Student: Which surface of the target does this nanobody cover?

Tutor: It covers a stretch of beta strands and their connecting loops on mannose-6-phosphate isomerase from Cyanobacteriota. Nothing here is measured in a lab: the structures are computed, and each effect is judged from the modelled interface.

Student: The target sequence is: MSEIKRVIRPWGWYEDLGSGQGYKLKRLLIRQGQRLSLQRHQHRSENWTVAEGSGELFCHGQWSNVLAGDTLHIPKGAIHRASGGAGDLLIIEVQHGSILEESDIERLEDDFGRVLR

The starting nanobody is: DVQLVESGGGLVQAGGSLRLSCAASGFTFSDNNMYWGRQAPGKGREWVSGYSRGGDNTAYASSVKGRFTISRDNAKNTLYLQMNNLKPEDTALYYCAKNKNFIQALDPGEDFYYWGQGTQVTVSS

Folding the sequences together gives this model.
Amino acid sequence: MSEIKRVIRPWGWYEDLGSGQGYKLKRLLIRQGQRLSLQRHQHRSENWTVAEGSGELFCHGQWSNVLAGDTLHIPKGAIHRASGGAGDLLIIEVQHGSILEESDIERLEDDFGRVLR
Amino acid sequence: DVQLVESGGGLVQAGGSLRLSCAASGFTFSDNNMYWGRQAPGKGREWVSGYSRGGDNTAYASSVKGRFTISRDNAKNTLYLQMNNLKPEDTALYYCAKNKNFIQALDPGEDFYYWGQGTQVTVSS
Repeated sequence: MSEIKRVIRPWGWYEDLGSGQGYKLKRLLIRQGQRLSLQRHQHRSENWTVAEGSGELFCHGQWSNVLAGDTLHIPKGAIHRASGGAGDLLIIEVQHGSILEESDIERLEDDFGRVLR
Repeated sequence: DVQLVESGGGLVQAGGSLRLSCAASGFTFSDNNMYWGRQAPGKGREWVSGYSRGGDNTAYASSVKGRFTISRDNAKNTLYLQMNNLKPEDTALYYCAKNKNFIQALDPGEDFYYWGQGTQVTVSS
């Protein structure tokens, strides 16, 4: 049984949409005015596609405003973050790598106190 | 080569209007989200507005929302910015921009956009 479960987070939610050998597909909703932790991953890269809405993406040392259809490749180890804009930001995320679990998240900054755990 | 050539800038009194144009070449215009940015004297470049390739998504910086309107004409490969009720703080060099292609990883510090050379807008009080 492969029901999609929405995992609630302080900034919004994510859903695991599927996976295979070496990849995982997620959908993330980041609420207006909220943002993911500033983070990096040791064992995976990520591709982000903005599916709906608008917001800002951080990678490569800079913030950039994005609209639906914009894409970003996040190399393994790259520091990245996403923020909702004037409304919610919906991202389709494809992960590639050897470890595709939440334990590969290194949080560098977090609006919700999760770095100190 | 990607070329973005802005025009339509000038000197205008506060409360006035200007319409900027950006002639694009070197890429398939209709396949790209397009953006306007600006840089005031002594300031960093800031994003102003964006228009999605599908035509279904526009966004504006809060400082210009309700006063500026972005539009595009894919047949003419041209992006526009209608600027109404201009204020002295809108004085800046205005740039047209396009996003970079997904298939190339960006270097650290590399800009997300290709930018034009800019057109000067000066708003006198």

Tutor: Numbering runs sequentially along each chain, with no antibody scheme. Every mutation is in the binder, and each variant is compared with the baseline, the best design so far.

Student: Tyr35 in CDR1 rests against target Leu67 and hydrogen-bonds to Asp70. Were the binder to carry Tyr35 to Phe, how would it fare?

Tutor: Likely worse than the baseline. No reliable arrangement of the complex emerges, so the new contacts are unknown. Phe keeps the ring but lacks the hydroxyl, which suggests that the bond to target Asp70 matters.

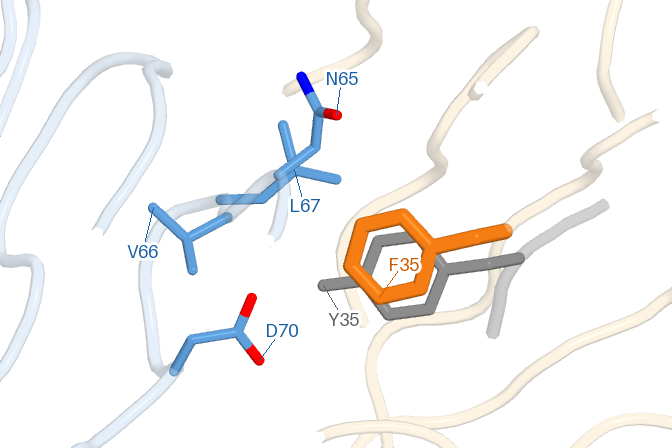
Tyr35 to Phe, with the old side chain gray, the new one orange, and target Asn65, Val66, Leu67 and Asp70 blue. Dashes in these pictures mark polar contacts in a single prediction; some don't hold up in repeat predictions, and the text doesn't count them.

Student: Asn33 in CDR1 hydrogen-bonds to target Asp70 and the backbone of Ala68. After Asn33 to Ile, is binding more or less avid?

Tutor: Far less avid, by prediction, and the binder has no dependable placement. The branched hydrocarbon side chain of Ile can make neither bond, which probably accounts for the loss.

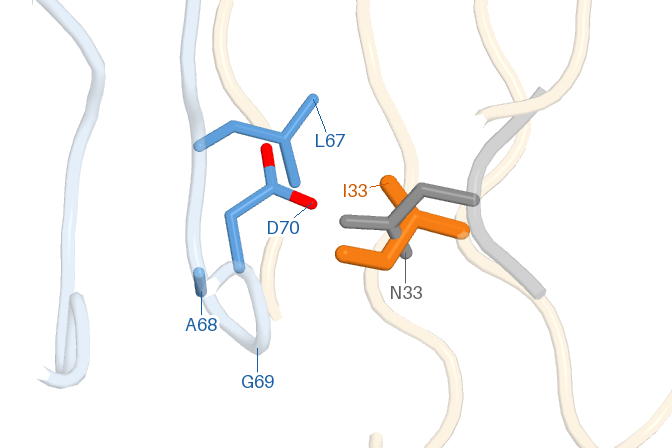
Asn33 to Ile, beside target Ala68 and Asp70.

Student: Phe112 in CDR3 lies against target Ser64, Val66 and Asp70. Which way does binding move with Phe112 to Tyr?

Tutor: Predicted binding stays about flat, so Phe remains. Tyr contacts target Ser64 and Leu72, hydrogen-bonds to the backbone of Thr71, and bonds through its own backbone to Gln62. The new bonds may only repay the cost of taking polar groups out of water.

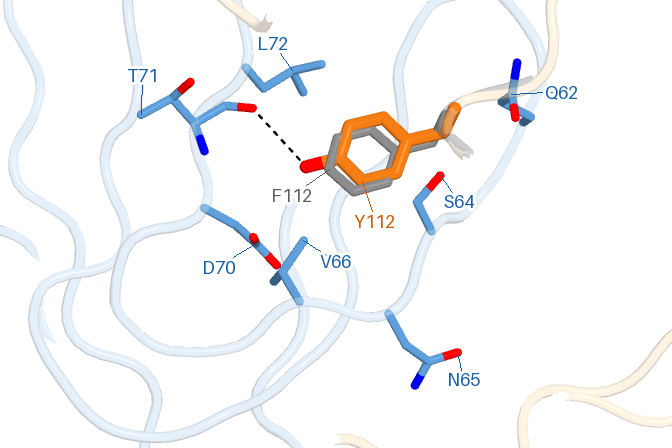
Phe112 to Tyr, among target Gln62, Ser64, Thr71 and Leu72.

Student: Asn99 in CDR3 hydrogen-bonds to target Asp70. Would Asn99 to Arg make a stronger or weaker binder?

Tutor: Stronger, as modelled, and this becomes the baseline. Arg lies along target Val66 and Asp70 and hydrogen-bonds to Ser64 and the backbone of Thr71. Binder Phe112 also gains contact with target Trp63. Arg's length probably lets it span more of the surface, while its positive charge suits the nearby acid.

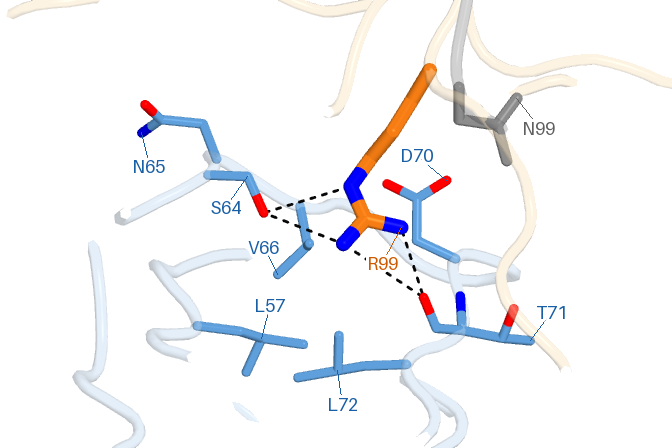
Asn99 to Arg, with target Ser64, Val66, Asp70 and Thr71.

Student: With Arg99 reaching from target Ser64 to Thr71, how would Arg99 to Lys fare?

Tutor: Likely worse than the baseline. Lys forms a salt bridge with target Asp70 and bonds to Ser64 and the backbone of Asn65, but no longer to Thr71. Binder Tyr35 loses a bond to the target's Leu67 backbone, and binder Tyr113 loses its hold on target Ser64 and Asn65. Charge alone seems insufficient; Arg's broad, flat tip may fit this network better.

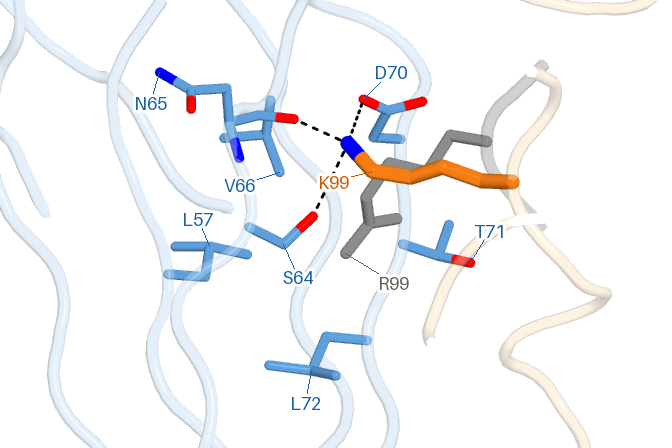
Arg99 to Lys, with target Ser64, Asn65, Asp70 and Thr71.

Student: Asn33 has its bonds to target Ala68 and Asp70. After Asn33 to Asp, does the binder hold on more or less avidly?

Tutor: Far less avidly, the prediction says, with no trustworthy complex. Asp has nearly the same shape, but its side chain cannot donate hydrogen bonds, and its negative charge probably repels target Asp70.

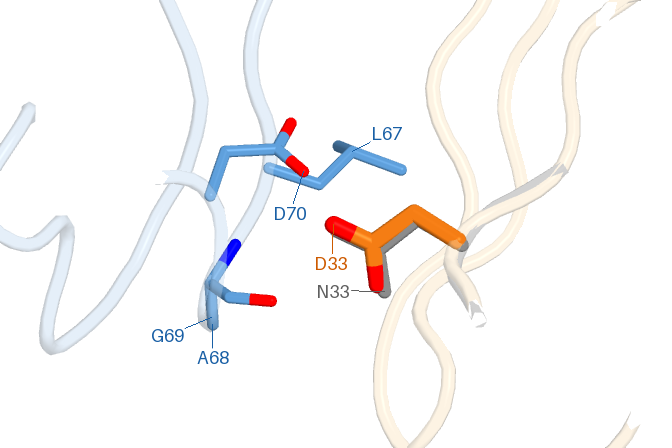
Asn33 to Asp, laid onto the earlier design's pose, near target Ala68 and Asp70.

Student: Ile103 in CDR3 only grazes target His73. Where does Ile103 to Asn take binding?

Tutor: Nowhere much, as computed, so Ile stays. Asn makes a backbone-to-backbone bond with target Thr71. Among other shifts, binder Arg99 gains a salt bridge to target Asp70 but loses its packing against Val66 and Asp70. The gains and losses may cancel.

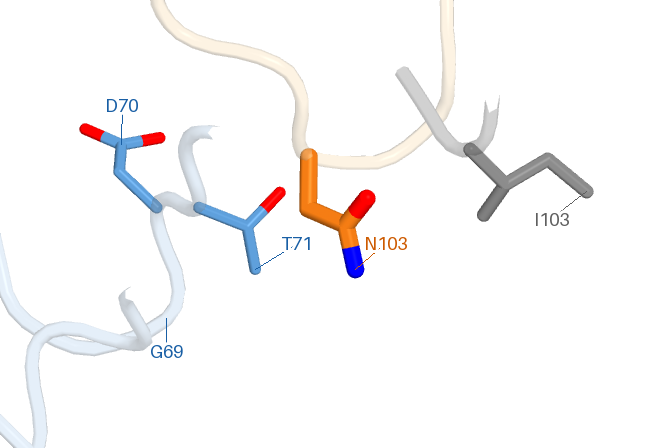
Ile103 to Asn, with the old binder laid onto the new pose, near target Gly69, Asp70 and Thr71.

Student: Tyr113 in CDR3 sits against target Ser64 and hydrogen-bonds to the backbone of Asn65. Would you call the binder stronger or weaker with Tyr113 to Thr?

Tutor: Much weaker, by prediction, and its position on the target becomes uncertain. Thr also has a hydroxyl, but is probably too short to deliver it to that strand or replace the ring's packing.

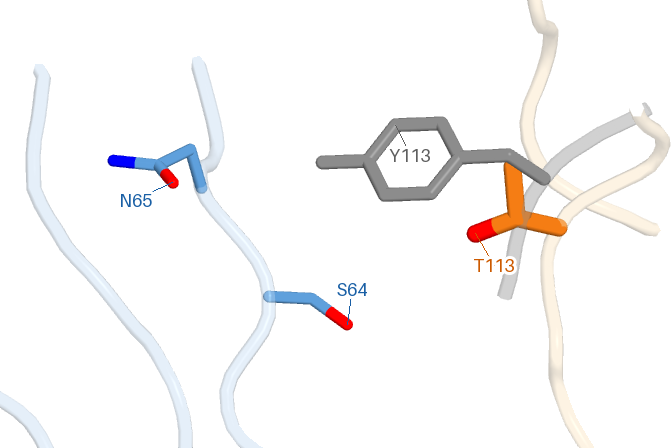
Tyr113 to Thr, beside target Ser64 and Asn65.

Student: How would Asn33 to Trp fare, replacing the amide that bonds to target Ala68 and Asp70?

Tutor: Likely far worse than the baseline, with no credible docking. Trp can donate a hydrogen bond, but its bulky rings probably cannot fit where the small amide sits.

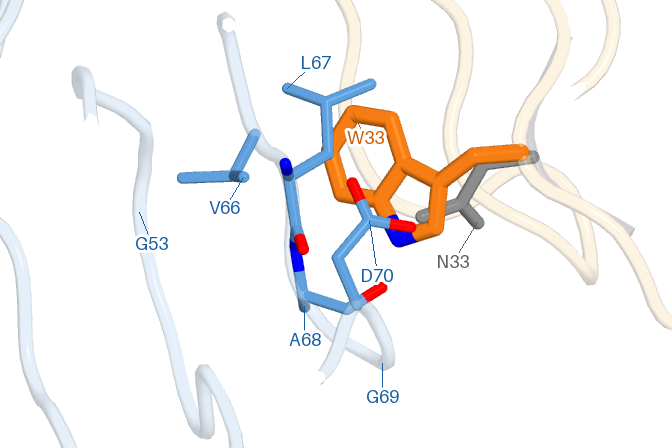
Asn33 to Trp, laid onto the earlier design's pose, near target Leu67, Ala68 and Asp70.

Student: Ser52 in CDR2 just brushes target Leu67. Is binding more or less avid after Ser52 to Met?

Tutor: Less avid, it seems from the model, although Met reaches target Ala68. The contacts do not explain the drop.

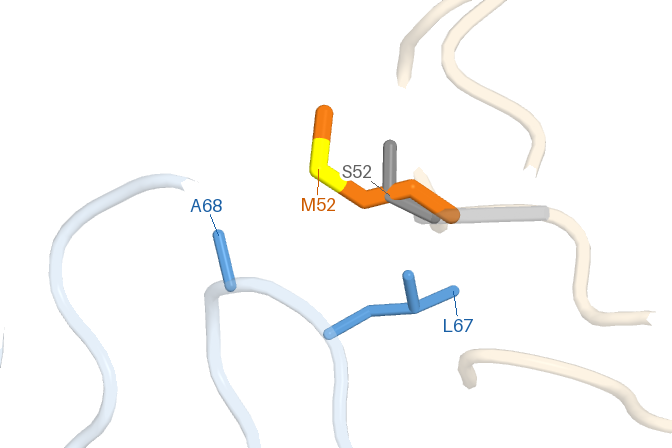
Ser52 to Met, beside target Leu67 and Ala68.

Student: In this baseline, Tyr35 leans on target Leu67 and hydrogen-bonds to its backbone and to Asp70. Which direction does binding move with Tyr35 to Trp?

Tutor: Downward, as predicted. Trp spreads over target Asn65, Val66 and Leu67, and binder Trp47 gains a bond to that Asn65, but Tyr's hydrogen bonds are gone. As with Phe, aromatic surface apparently cannot replace the hydroxyl.

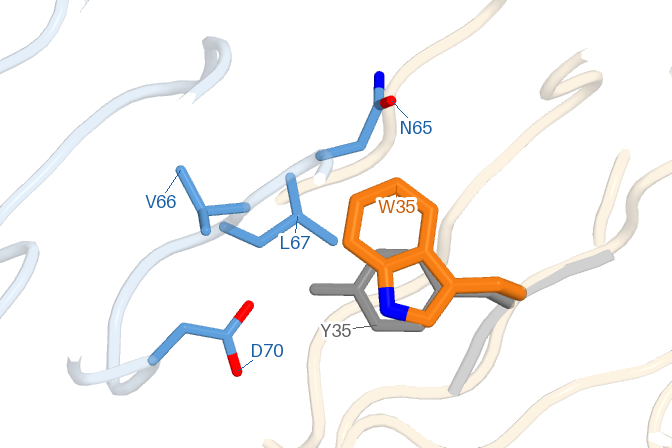
Tyr35 to Trp, with target Asn65, Val66, Leu67 and Asp70.

Student: Asn57 in CDR2 now has only slight contact with target Gly53 and Leu67. Does Asn57 to Gly give a stronger or weaker binder?

Tutor: Neither; expected binding is comparable, and Asn stays. Gly makes no lasting contact with the target, so this side chain probably contributes little.

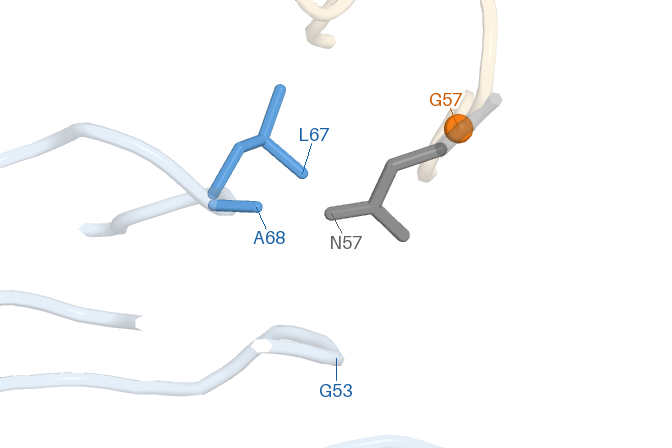
Asn57 to Gly, near target Gly53, Leu67 and Ala68.

Student: Gln104 in CDR3 skims target His73. How would a variant carrying Gln104 to Ser fare?

Tutor: Likely better, and it becomes the baseline, with Arg99 retained. Ser only lightly meets target His60, His73 and Pro75, while binder Phe102 gains packing against target Thr71. A smaller residue may let the loop settle, though its own contacts hardly explain the gain.

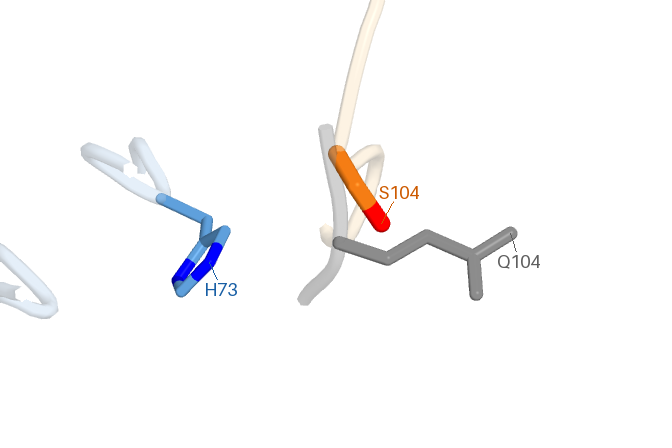
Gln104 to Ser, beside target His73.

Student: Asn33 still bonds to target Ala68 and Asp70. Does Asn33 to Lys make binding more or less avid?

Tutor: Far less avid, as computed, and no convincing complex forms. A positive charge might seem suited to target Asp70, but Lys is probably too long to reproduce the amide's bonding geometry.

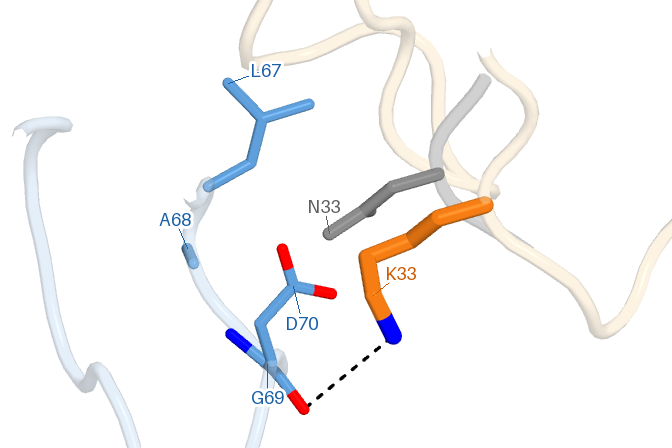
Asn33 to Lys, near target Ala68 and Asp70.

Student: Phe112 now touches target His60, Gln62, Ser64 and Leu72. In this setting, which way does Phe112 to Tyr move binding?

Tutor: It stays about level in the prediction, and Phe is kept. Tyr contacts target Gln62, Ser64 and Leu72 and hydrogen-bonds to the backbone of Cys59. In both settings an added bond brings no clear benefit, so either ring seems adequate.

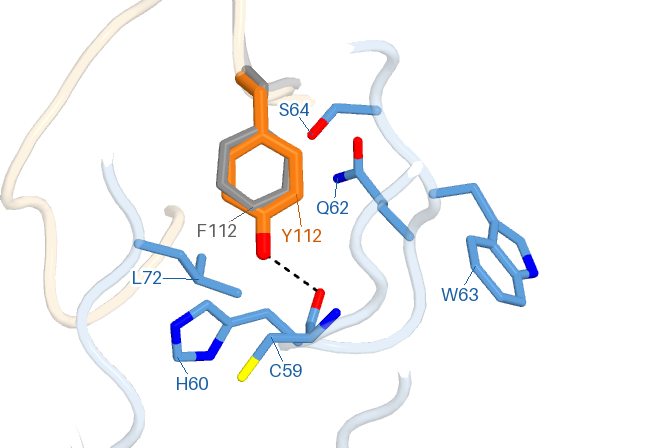
Phe112 to Tyr, among target Cys59, Gln62, Ser64 and Leu72.

Student: Ala105 in CDR3 makes glancing contact with target His60. Would Ala105 to Leu leave the binder stronger or weaker?

Tutor: Weaker, as modelled. Leu reaches target Pro75, but binder Asn101 and Phe102 lose their hydrogen bonds to target Thr71, and Phe102 its packing there. The extra bulk may push the loop away from that strand.

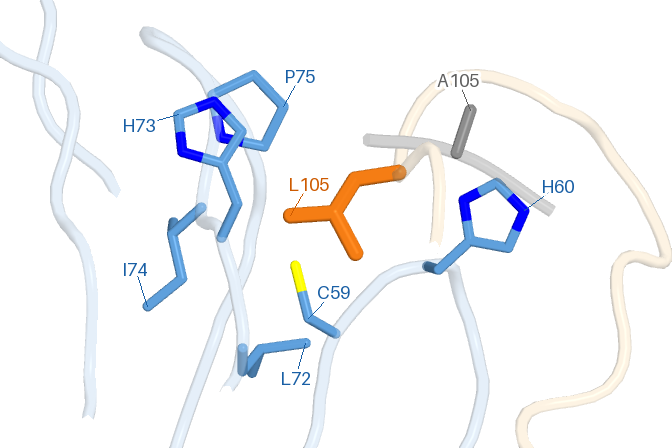
Ala105 to Leu, with target His60, His73 and Pro75.

Student: Gly109 in CDR3 has no consistent contact with the target in this baseline. How would Gly109 to Phe fare?

Tutor: Likely better, and it is carried forward. The ring rests on target Gln62 and Ser64, and the binder shifts position. Binder Asn33 gains contact with target Leu67, binder Tyr35 with target Asn65, and the backbone of binder Arg45 bonds to target Gln62. In exchange, binder Arg99 lets go of target Ser64 and Val66, and binder Asn101 of target Asp70. The ring may fill unused space, but the shift could contribute too.

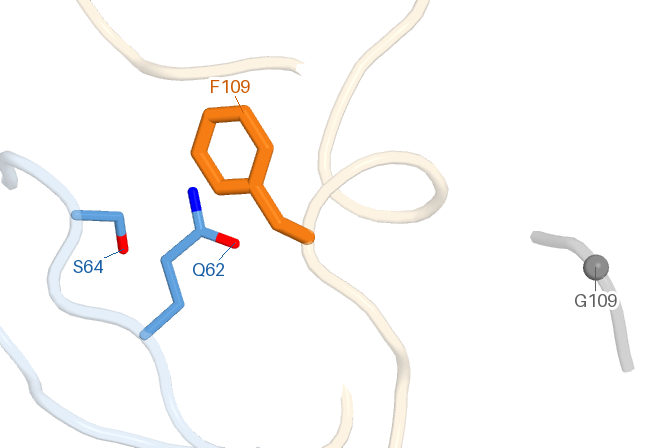
Gly109 to Phe, with the old binder laid onto the new pose, beside target Gln62 and Ser64.

Student: Tyr35 now lies against target Asn65 and Leu67, still bonding to the Leu67 backbone and Asp70. After Tyr35 to Val, is binding more or less avid?

Tutor: Less avid, by prediction, so Tyr stays. Val keeps no stable contact with the target. Binder Arg45 loses its bond to target Gln62, and binder Trp47 its hold on target Glu56. Gains elsewhere, including a salt bridge from binder Arg99 to target Asp70, apparently cannot make up for the missing ring and hydroxyl.

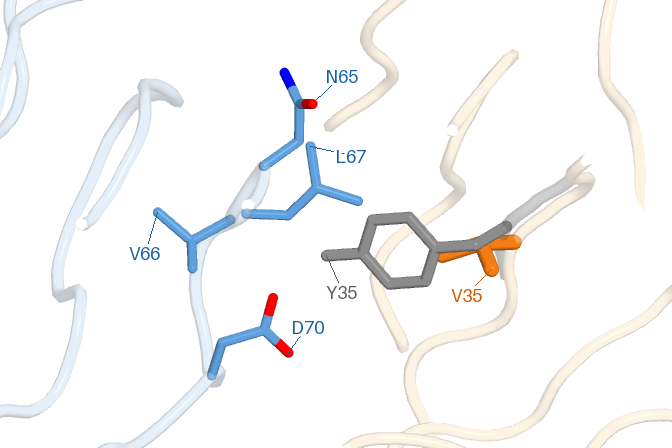
Tyr35 to Val, with target Asn65, Leu67 and Asp70.

Student: Which design ranks best overall?

Tutor: The one combining Asn99 to Arg, Gln104 to Ser and Gly109 to Phe. It is predicted to bind far better than the start, and its interface is modelled with confidence.

Its sequence is: DVQLVESGGGLVQAGGSLRLSCAASGFTFSDNNMYWGRQAPGKGREWVSGYSRGGDNTAYASSVKGRFTISRDNAKNTLYLQMNNLKPEDTALYYCAKRKNFISALDPFEDFYYWGQGTQVTVSS

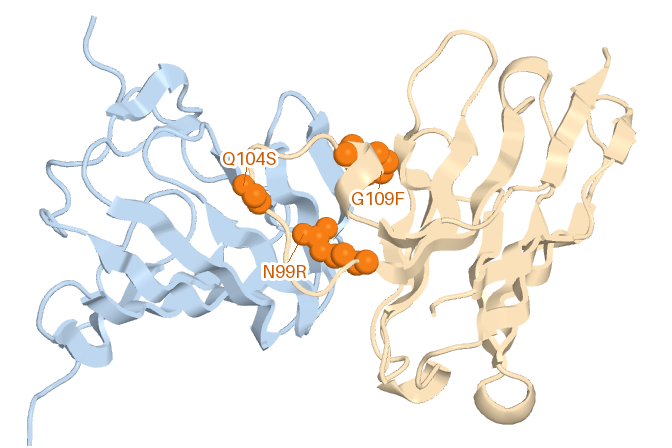
The final complex, with the target pale blue, the binder pale orange, and the side chains that differ from the start as orange spheres.

Student: So what does this target want from a binder?

Tutor: The predictions favor well-placed hydrogen-bond donors around target Asp70 and the backbone of Leu67, Ala68 and Thr71. On the binder, that means the small amide of Asn33, the ring and hydroxyl of Tyr35, and Arg at 99 in preference to Asn or Lys. They also strongly favor Tyr over Thr at 113, although that comparison comes from an earlier baseline and Tyr113 is not among the final design's main contacts.

Along CDR3, they favor small residues at 104 and 105, in a stretch whose backbone pairs with target His60 and His73 in the final model, and Phe at 109 against target Gln62 and Ser64. There is latitude on the binder for Gly at 57, Asn at 103 and Tyr at 112. The predictions argue against hydrophobic, bulky or charged replacements at 33, losing the hydroxyl at 35, and enlarging Ser52 to Met or Ala105 to Leu, even though these larger side chains find new contacts.